The target is an ArsR family transcriptional regulator from Comamonadaceae. Its binding site is mostly helical, a long stretch of hydrophobic side chains bordered by polar and charged residues and a few loops.

Target sequence: MTSPRETAAAACIDALDSAFFKALSEPARVAILRVLVLQGRADVGSIAEQVPQDRSVVARHLQVLERARILRSETEGRHTFYAIDGDGVLEQMKALTTLLQTLQPLCCPR

The starting binder, a 78-residue minibinder with two helices: GEEEEKEFSLFIFELLFRDLGKEIDRIFDRIINSLIELFEEAIENGDEEKAEEYKEYIELAEYAKSRFDNIMDNIFKQ

Backbone model:
């Protein structure tokens, strides 16, 4: 019914609809990521001082980014600190690369 | 320290998103170009069913690339 090429094309679209790429599609979340890139790690309050969104919105965005494995968190006392999850980002970017490399010979046999 | 964490985060962010993103973009271009060649061959052969099939694949691949490029642009826009 469905050809391997149709299956592969659908898989590419589905991969871009993943939690990882959906989390990165929102500019407000990307702005938060830039704060963390520049600071290394930060808690919710520090991030909220550097972006237009209030603390509760920032907290929600940080949870989305953590669930997407873009950030990791660590609790120290009463504060939760966030930092880039390098392994998580690498794994998910490599997964898309591998998927595309797998698709190329199927769609394009020469 | 704190300064070393910032430098490491910036380096990894640039390596992971910039370099891997460029590789992914190049692979998208190779796939799209190959599909265009197949589409043109189908047109030359008069195979309308195959031509329509390849046109649909081109549109899907271009859509996926556009979404990926937009995400990368959002990440690297200053």
């Amino acid at each position: 019914m469905t050809s391997p090429r149709e299956t592969a094309a659908a898989a590419c679209i589905d991969a871009l609809d993943s939690a990882f790429f959906k989390a990165l599609s929102e500019p407000a979340r990307v702005a938060i990521l830039r704060v963390l890139v520049l600071q290394g790690r930060a808690d919710v309050g520090s991030i909220a001082e550097q972006v237009p969104q209030d603390r509760s919105v920032v907290a929600r965005h940080l949870q989305v980014l953590e669930r997407a494995r873009i950030l990791r968190s660590e609790t120290e006392g009463r504060h939760t600190f966030y930092a880039i999850d390098g392994d998580g980002v690498l794994e998910q970017m490599k997964a898309l690369t591998t998927l595309l490399q797998t698709l190329q010979p199927l769609c394009c046999p020469r | 320290g704190e300064e070393e964490e910032k430098e490491f985060s910036l380096f990894i962010f640039e390596l992971l998103f910039r370099d891997l993103g460029k590789e992914i973009d190049r692979i998208f271009d190779r796939i799209i170009n190959s599909l265009i060649e197949l589409f043109e061959e189908a047109i030359e052969n008069g195979d309308e069913e195959k031509a329509e099939e390849y046109k649909e694949y081109i549109e899907l691949a271009e859509y996926a690339k556009s979404r990926f490029d937009n995400i990368m642009d959002n990440i690297f826009k200053q």

Every structure and every effect on binding described here is computed, and none has been measured.

At the start, the binder's first helix runs from target Val37 and Leu38, past Met93 and Leu100, to Cys108. Its second helix covers target residues from Ser3 to Arg34. Binder Phe17 and Phe68, one from each helix, reach into the hydrophobic middle. Each mutant is made from the running best and compared with it, beginning with this design.

F76L is predicted to leave the stability of the complex about the same. Phenylalanine and leucine both only graze target Arg34 from the end of the second helix, so the ring probably has little to contribute. The substitution is not kept.

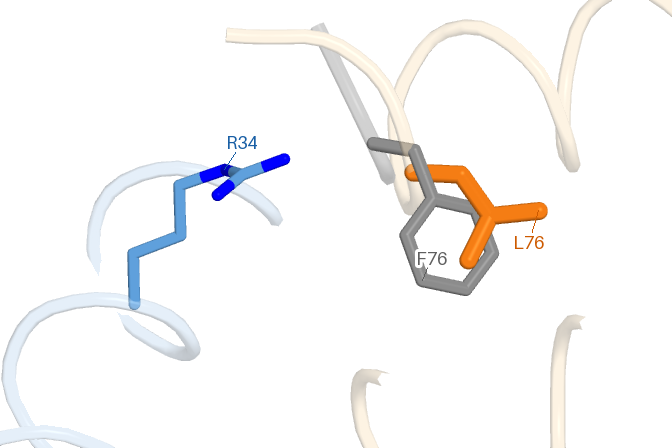
F76L beside target Arg34, with the old side chain in gray, the new one in orange and the target's residues in blue. Only one of the repeated predictions is pictured each time, with dashes for its possible hydrogen bonds; the text goes by what most predictions agree on, which may be fewer bonds.

I24L is predicted to destabilize the complex. Binder Ile24, midway along the first helix, rests against target Leu96, Thr97 and Leu100, whereas the mutant cannot be placed on the target with confidence. Leucine is equally large and similarly hydrophobic, which suggests that the position of the branch in the side chain matters here.

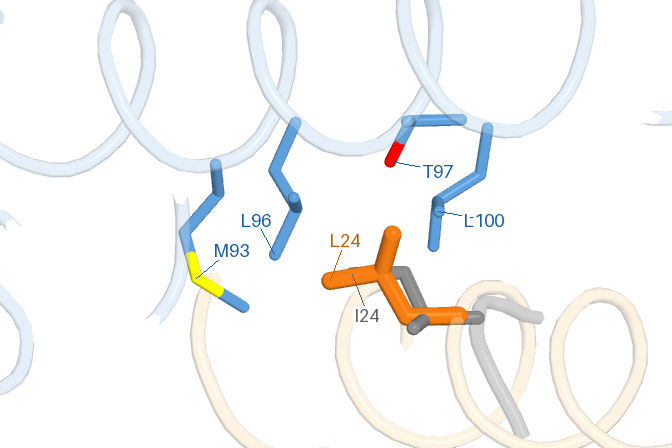
I24L with target Met93, Leu96, Thr97 and Leu100.

For E5Y/R30F/I71Q, the prediction is a less stable complex. Binder Glu5 and Arg30 hardly reach the target from the first helix, but Ile71, on the second, lies against target Phe21 and Leu24. A polar amide on that greasy patch is a plausible cause, although with three substitutions and no reliable pose it remains a guess. The starting design stays.

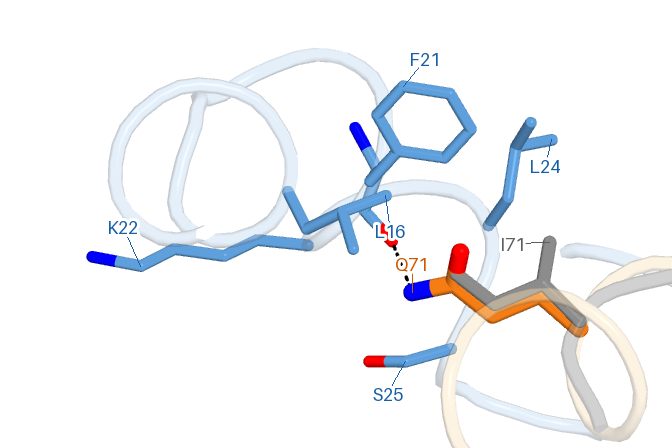
I71Q with target Leu16, Phe21, Lys22, Leu24 and Ser25.

S9N/Y57M makes little difference to predicted stability. In the first helix, Ser9 only brushes the target, while Asn9 settles against target Val37 and Ile84. In the second, Tyr57 hydrogen bonds to target Ser3 and leans on Arg5 and Glu6, while Met57 meets target Ala10 instead. The gains and losses may cancel, and neither substitution is carried forward.

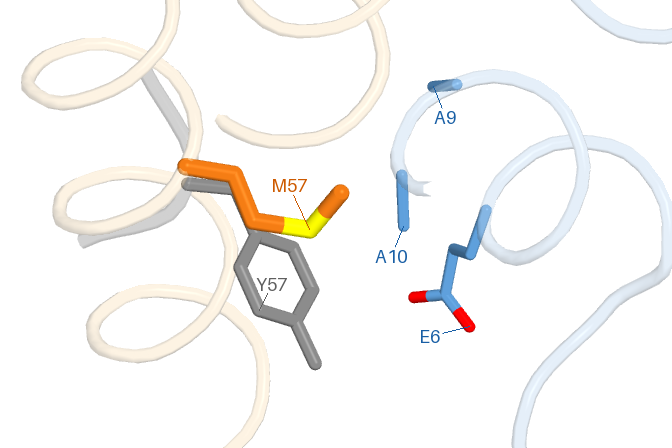
Y57M near target Glu6, Ala9 and Ala10, with the old binder laid onto the new pose.

R67Y is predicted neither to stabilize nor to destabilize the complex. Binder Arg67, in the second helix, forms a salt bridge with target Asp17 and a hydrogen bond to the backbone of target Leu16. Tyrosine loses both but keeps the packing against that leucine. The polar bonds may be worth little because water competes for them. Arg67 stays.

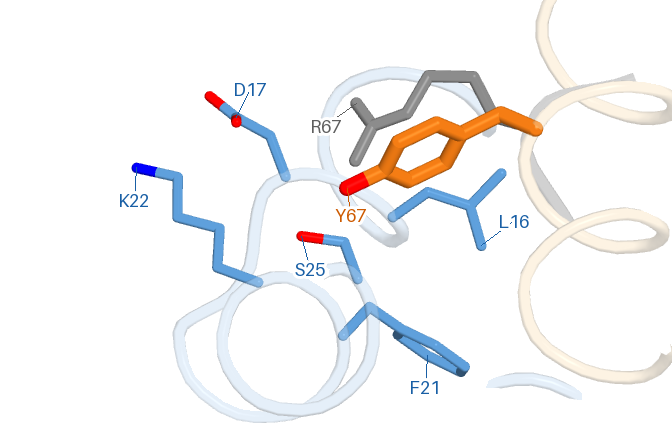
R67Y with target Leu16, Asp17, Phe21, Lys22 and Ser25.

L10I is predicted to stabilize the complex greatly. This first-helix side chain shifts from target Val37 to Leu38. Next door, binder Ser9 gains a hydrogen bond to the backbone of target Val37. On the other helix, binder Asn74 gains one to the backbone of target Ser25, and binder Ile75 reaches target Val30. Isoleucine branches closer to the main chain than leucine, and that shape may let both helices seat better. This mutant becomes the running best.

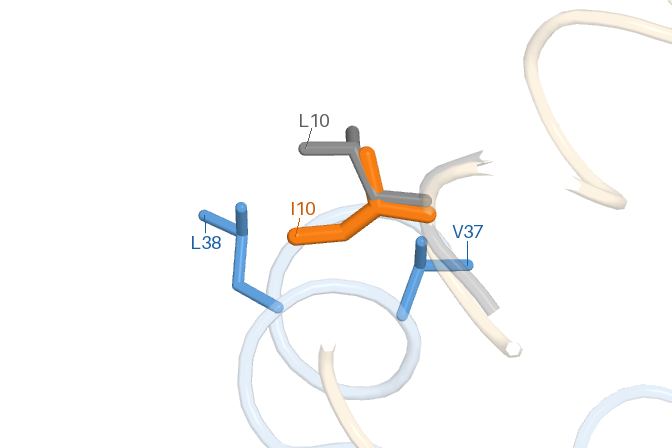
L10I with target Val37 and Leu38.

L16A/I27L brings a large predicted stabilization. Both positions are in the first helix. Binder Leu16 touches target Gly86, Val89 and Leu90, and alanine keeps only the valine. Binder Leu27 retains isoleucine's contacts with target Leu100 and Gln101 and adds Thr97. Among other shifts, binder Leu15 now meets target Leu90, while binder Phe13 leaves target Ile84. Less bulk at position 16 may let the helix lie closer, but neither substitution is tested alone. Both join the running best.

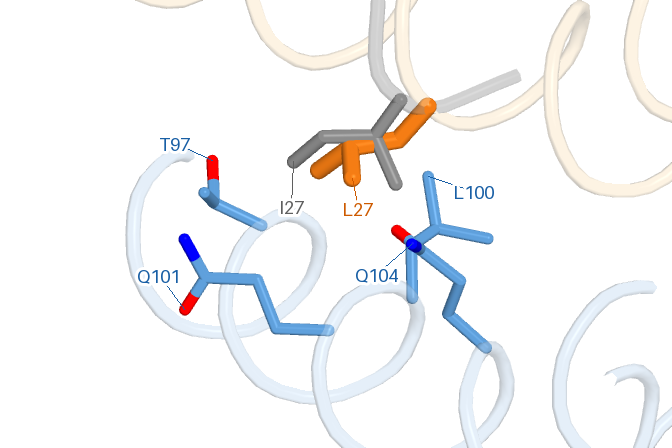
I27L with target Thr97, Leu100, Gln101 and Gln104.

With E5H/I31Q/L60M, predicted stability is essentially unchanged. Binder His5 adds target Gly40 to an existing contact with Arg41, and binder Met60 extends from target Ala9 to Ile13. Against that, binder Gln31 only skims target Leu100 and Gln104, where isoleucine fits closely. The effects may offset one another, and none of the three is kept.

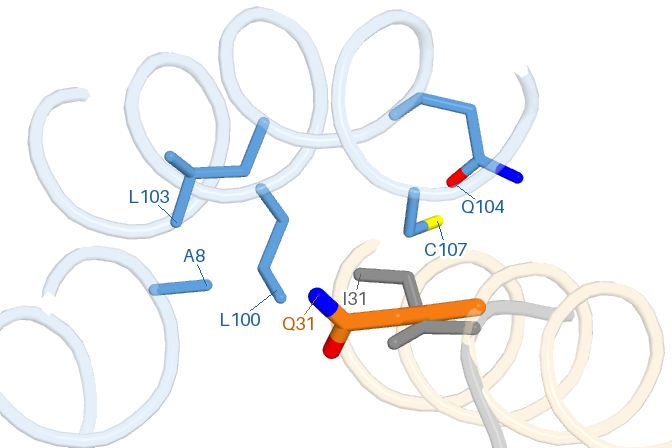
I31Q with target Ala8, Leu100, Leu103, Gln104 and Cys107.

G1N is neutral in the prediction. Neither residue makes a lasting contact with the target from the binder's N-terminus. Far away, binder Ile31 picks up target Cys107, to no evident benefit, and the running best stands.

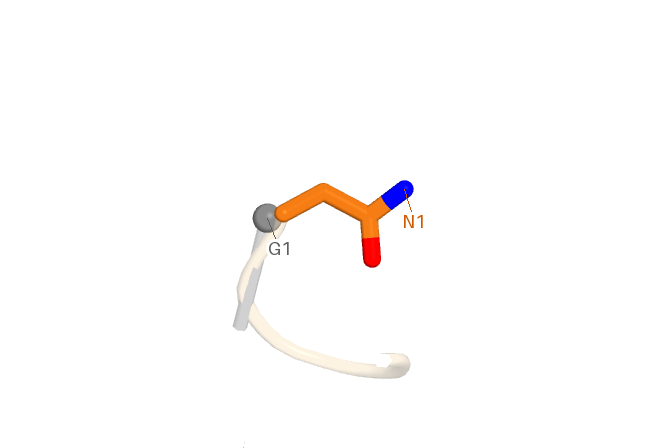
G1N, with no target residue close enough to be drawn.

F13Q/N74L is predicted to destabilize the complex severely. Binder Phe13, in the first helix, covers target Leu33 and Val37, while binder Asn74 at this stage sits only loosely near target Ser25 and its neighbors. The mutant has no dependable pose. Replacing an aromatic ring with an amide on a hydrophobic patch seems the likelier cause, though the leucine could contribute too.

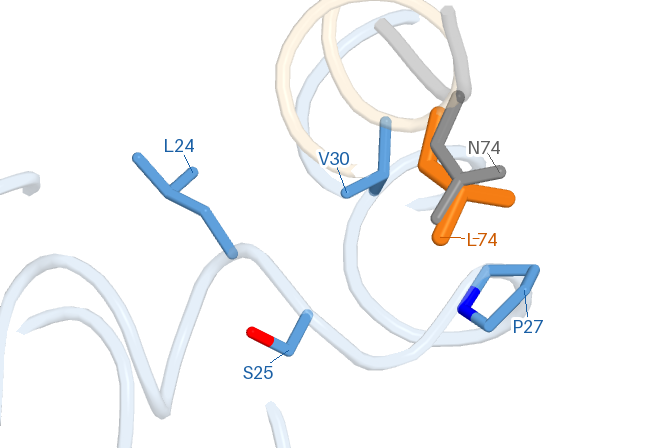
N74L near target Leu24, Ser25, Pro27 and Val30, with the mutant laid onto the earlier design's pose.

L20E/L38R/I75V is predicted to stabilize the complex. In the first helix, Glu20 preserves leucine's contact with target Met93 and adds a salt bridge with Lys94 and a hydrogen bond to Thr97. Glutamate seems to suit this border, with its carbon stem on the hydrophobic surface and its charged tip among polar partners. Binder Arg38 replaces a scarcely engaged leucine, lying against target Pro109 and hydrogen bonding to its backbone. In the second helix, Val75 keeps isoleucine's contacts with target Val30 and Arg34 and also touches Leu24. The credit cannot be divided, and all three enter the running best.

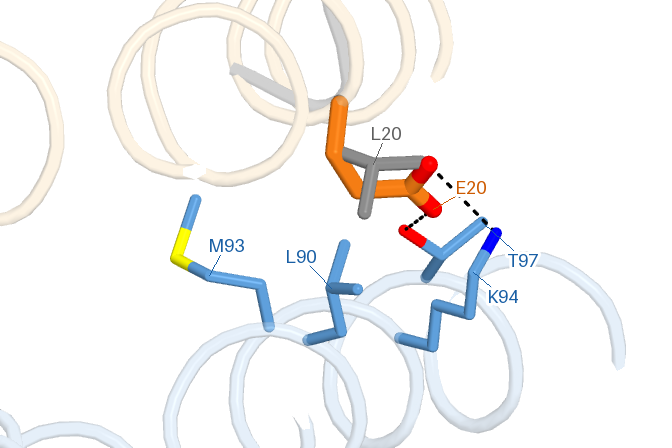
L20E with target Leu90, Met93, Lys94 and Thr97.

E56R leaves predicted stability where it is. Binder Glu56, in the second helix, has no regular partner on the target, and arginine forms a salt bridge with target Glu6. An ion pair at the edge of an interface often barely repays the cost of shedding water, which may be the case here. It is not adopted.

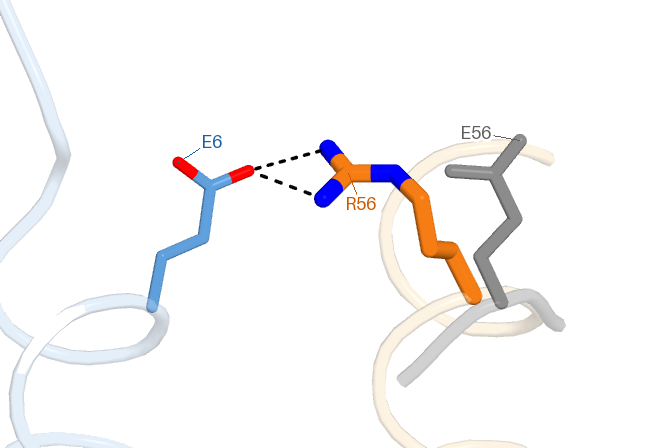
E56R with target Glu6.

S34G gives a complex predicted to be about as stable as before. Binder Ser34, late in the first helix, sits against target Cys108, which glycine hardly reaches, and binder Arg38 loses its hydrogen bond to target Pro109. These peripheral contacts appear to count for little. Ser34 remains.

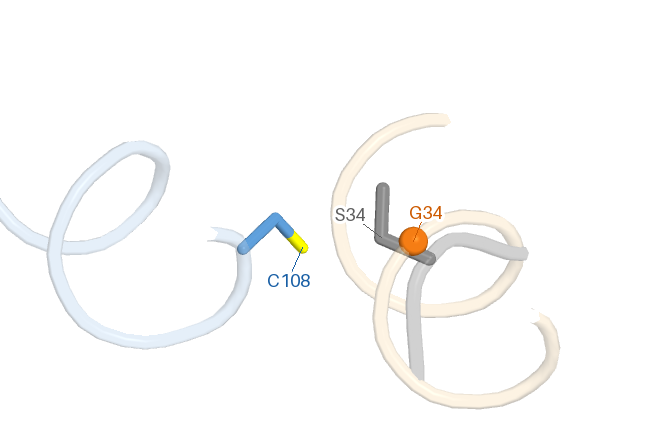
S34G with target Cys108.

E4S has no appreciable predicted effect on the complex. Neither glutamate nor serine engages the target from this spot early in the first helix, so the running best keeps Glu4.

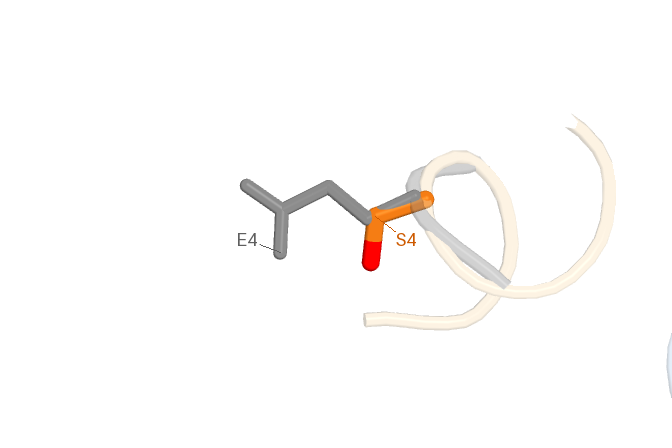
E4S, with no target residue near enough to appear.

E4S/E56R is also predicted to leave stability much the same. Binder Ser4 still has no partner, and binder Arg56 again pairs with target Glu6. Together they behave as they do apart, and neither is kept.

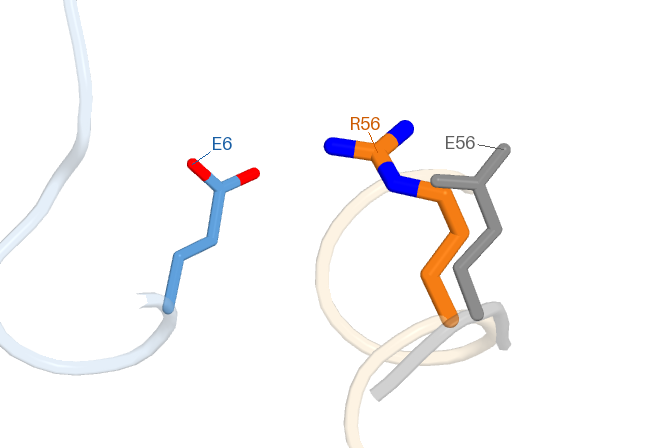
E56R, as part of E4S/E56R, with target Glu6.

E3Y/I10P is predicted to destabilize the complex. Binder position 3 has no consistent contact with either side chain. Binder Pro10 touches target Val37 rather than Leu38, and binder Ser9 loses both its hydrogen bond to that valine and its contact with target Gly40. Proline lacks the backbone hydrogen that a helix relies on, so local distortion is a likely explanation, though the tyrosine cannot be ruled out.

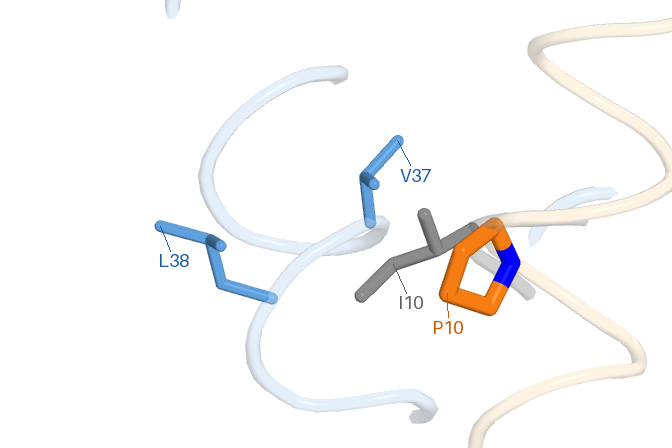
I10P with target Val37 and Leu38.

F17M/F28D/Y57K causes a large predicted destabilization. In the running best, binder Phe17 nestles among target Phe20, Leu24, Val89 and Met93, binder Phe28 rests on target Leu100, and binder Tyr57 lies along target Arg5 and Glu6. No trustworthy pose emerges for the mutant. Losing a central ring, putting a charge against a leucine and bringing lysine near an arginine could each play a part.

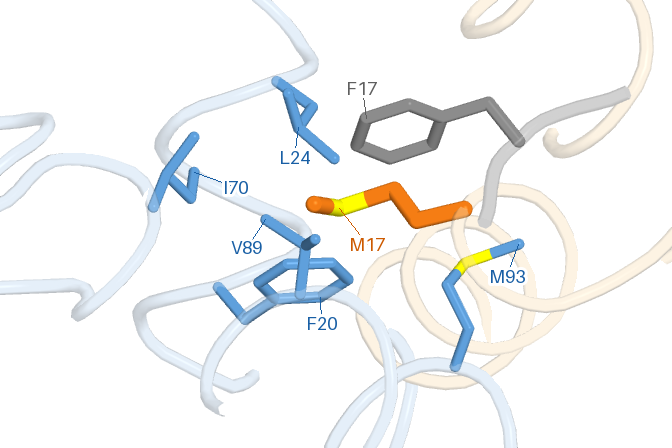
F17M near target Phe20, Leu24, Ile70, Val89 and Met93, with the mutant laid onto the earlier design's pose.

With E2K, the predicted complex is about equally stable. Neither residue holds a contact with the target from the start of the first helix, which probably explains why reversing the charge matters so little. The running best is unchanged.

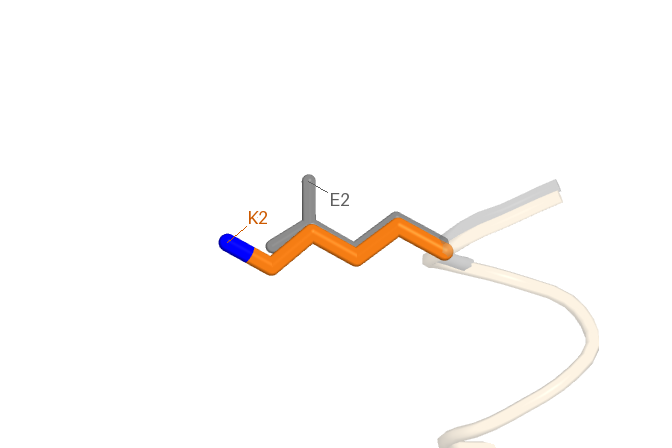
E2K, with no target residue within drawing distance.

F28A/I71V is predicted to destabilize the complex strongly. Binder Ala28 touches target Leu16 in place of Leu100, and binder Val71 keeps target Leu24 but gives up Phe21. Some distance away, binder Ser9 trades its hydrogen bond to target Val37 for bonds to the backbone of Ile84 and Gly86. Shrinking two hydrophobic side chains may leave gaps that let the binder shift, though their effects cannot be separated. Neither is kept.

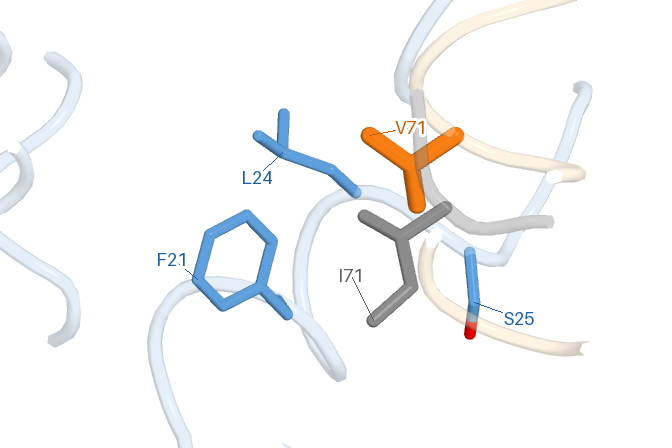
I71V with target Phe21, Leu24 and Ser25.

The overall best design carries L10I/L16A/L20E/I27L/L38R/I75V. Its interface is modelled with confidence, and its complex is predicted to be far more stable than the starting one.

Final sequence: GEEEEKEFSIFIFELAFRDEGKEIDRLFDRIINSLIERFEEAIENGDEEKAEEYKEYIELAEYAKSRFDNIMDNVFKQ

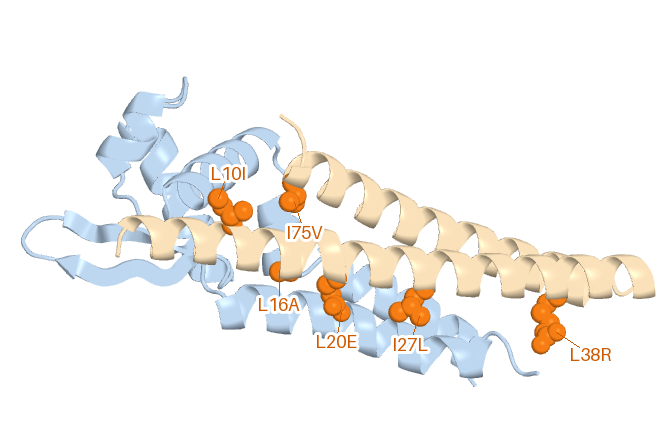
The whole final complex, with the target in pale blue, the binder in pale orange and the side chains that differ from the start as orange spheres.

Against this target, the predictions favor two helices with a well-filled hydrophobic face. In the model, binder Phe13 covers target Leu33 and Val37, binder Phe17 and Phe68 flank target Met93, binder Ile24 and Phe28 meet target Leu100, and binder Ile71 lies on target Phe21 and Leu24. Most of that evidence comes from combined substitutions, and the case for Phe68 rests on its contacts alone. Shape matters too, since single substitutions favor isoleucine over leucine at both binder positions 10 and 24.

Around that core, the predictions favor a small Ala16 together with Leu27 on the binder. They also favor the combination of binder Glu20 facing target Lys94 and Thr97, binder Arg38 beside target Pro109, and binder Val75 on target Leu24 and Val30. Changes to the binder's first few residues and an extra salt bridge at the rim offer little. What the predictions suggest avoiding is proline at binder position 10, and polar, charged or smaller side chains in place of the large hydrophobic ones at the center of the interface.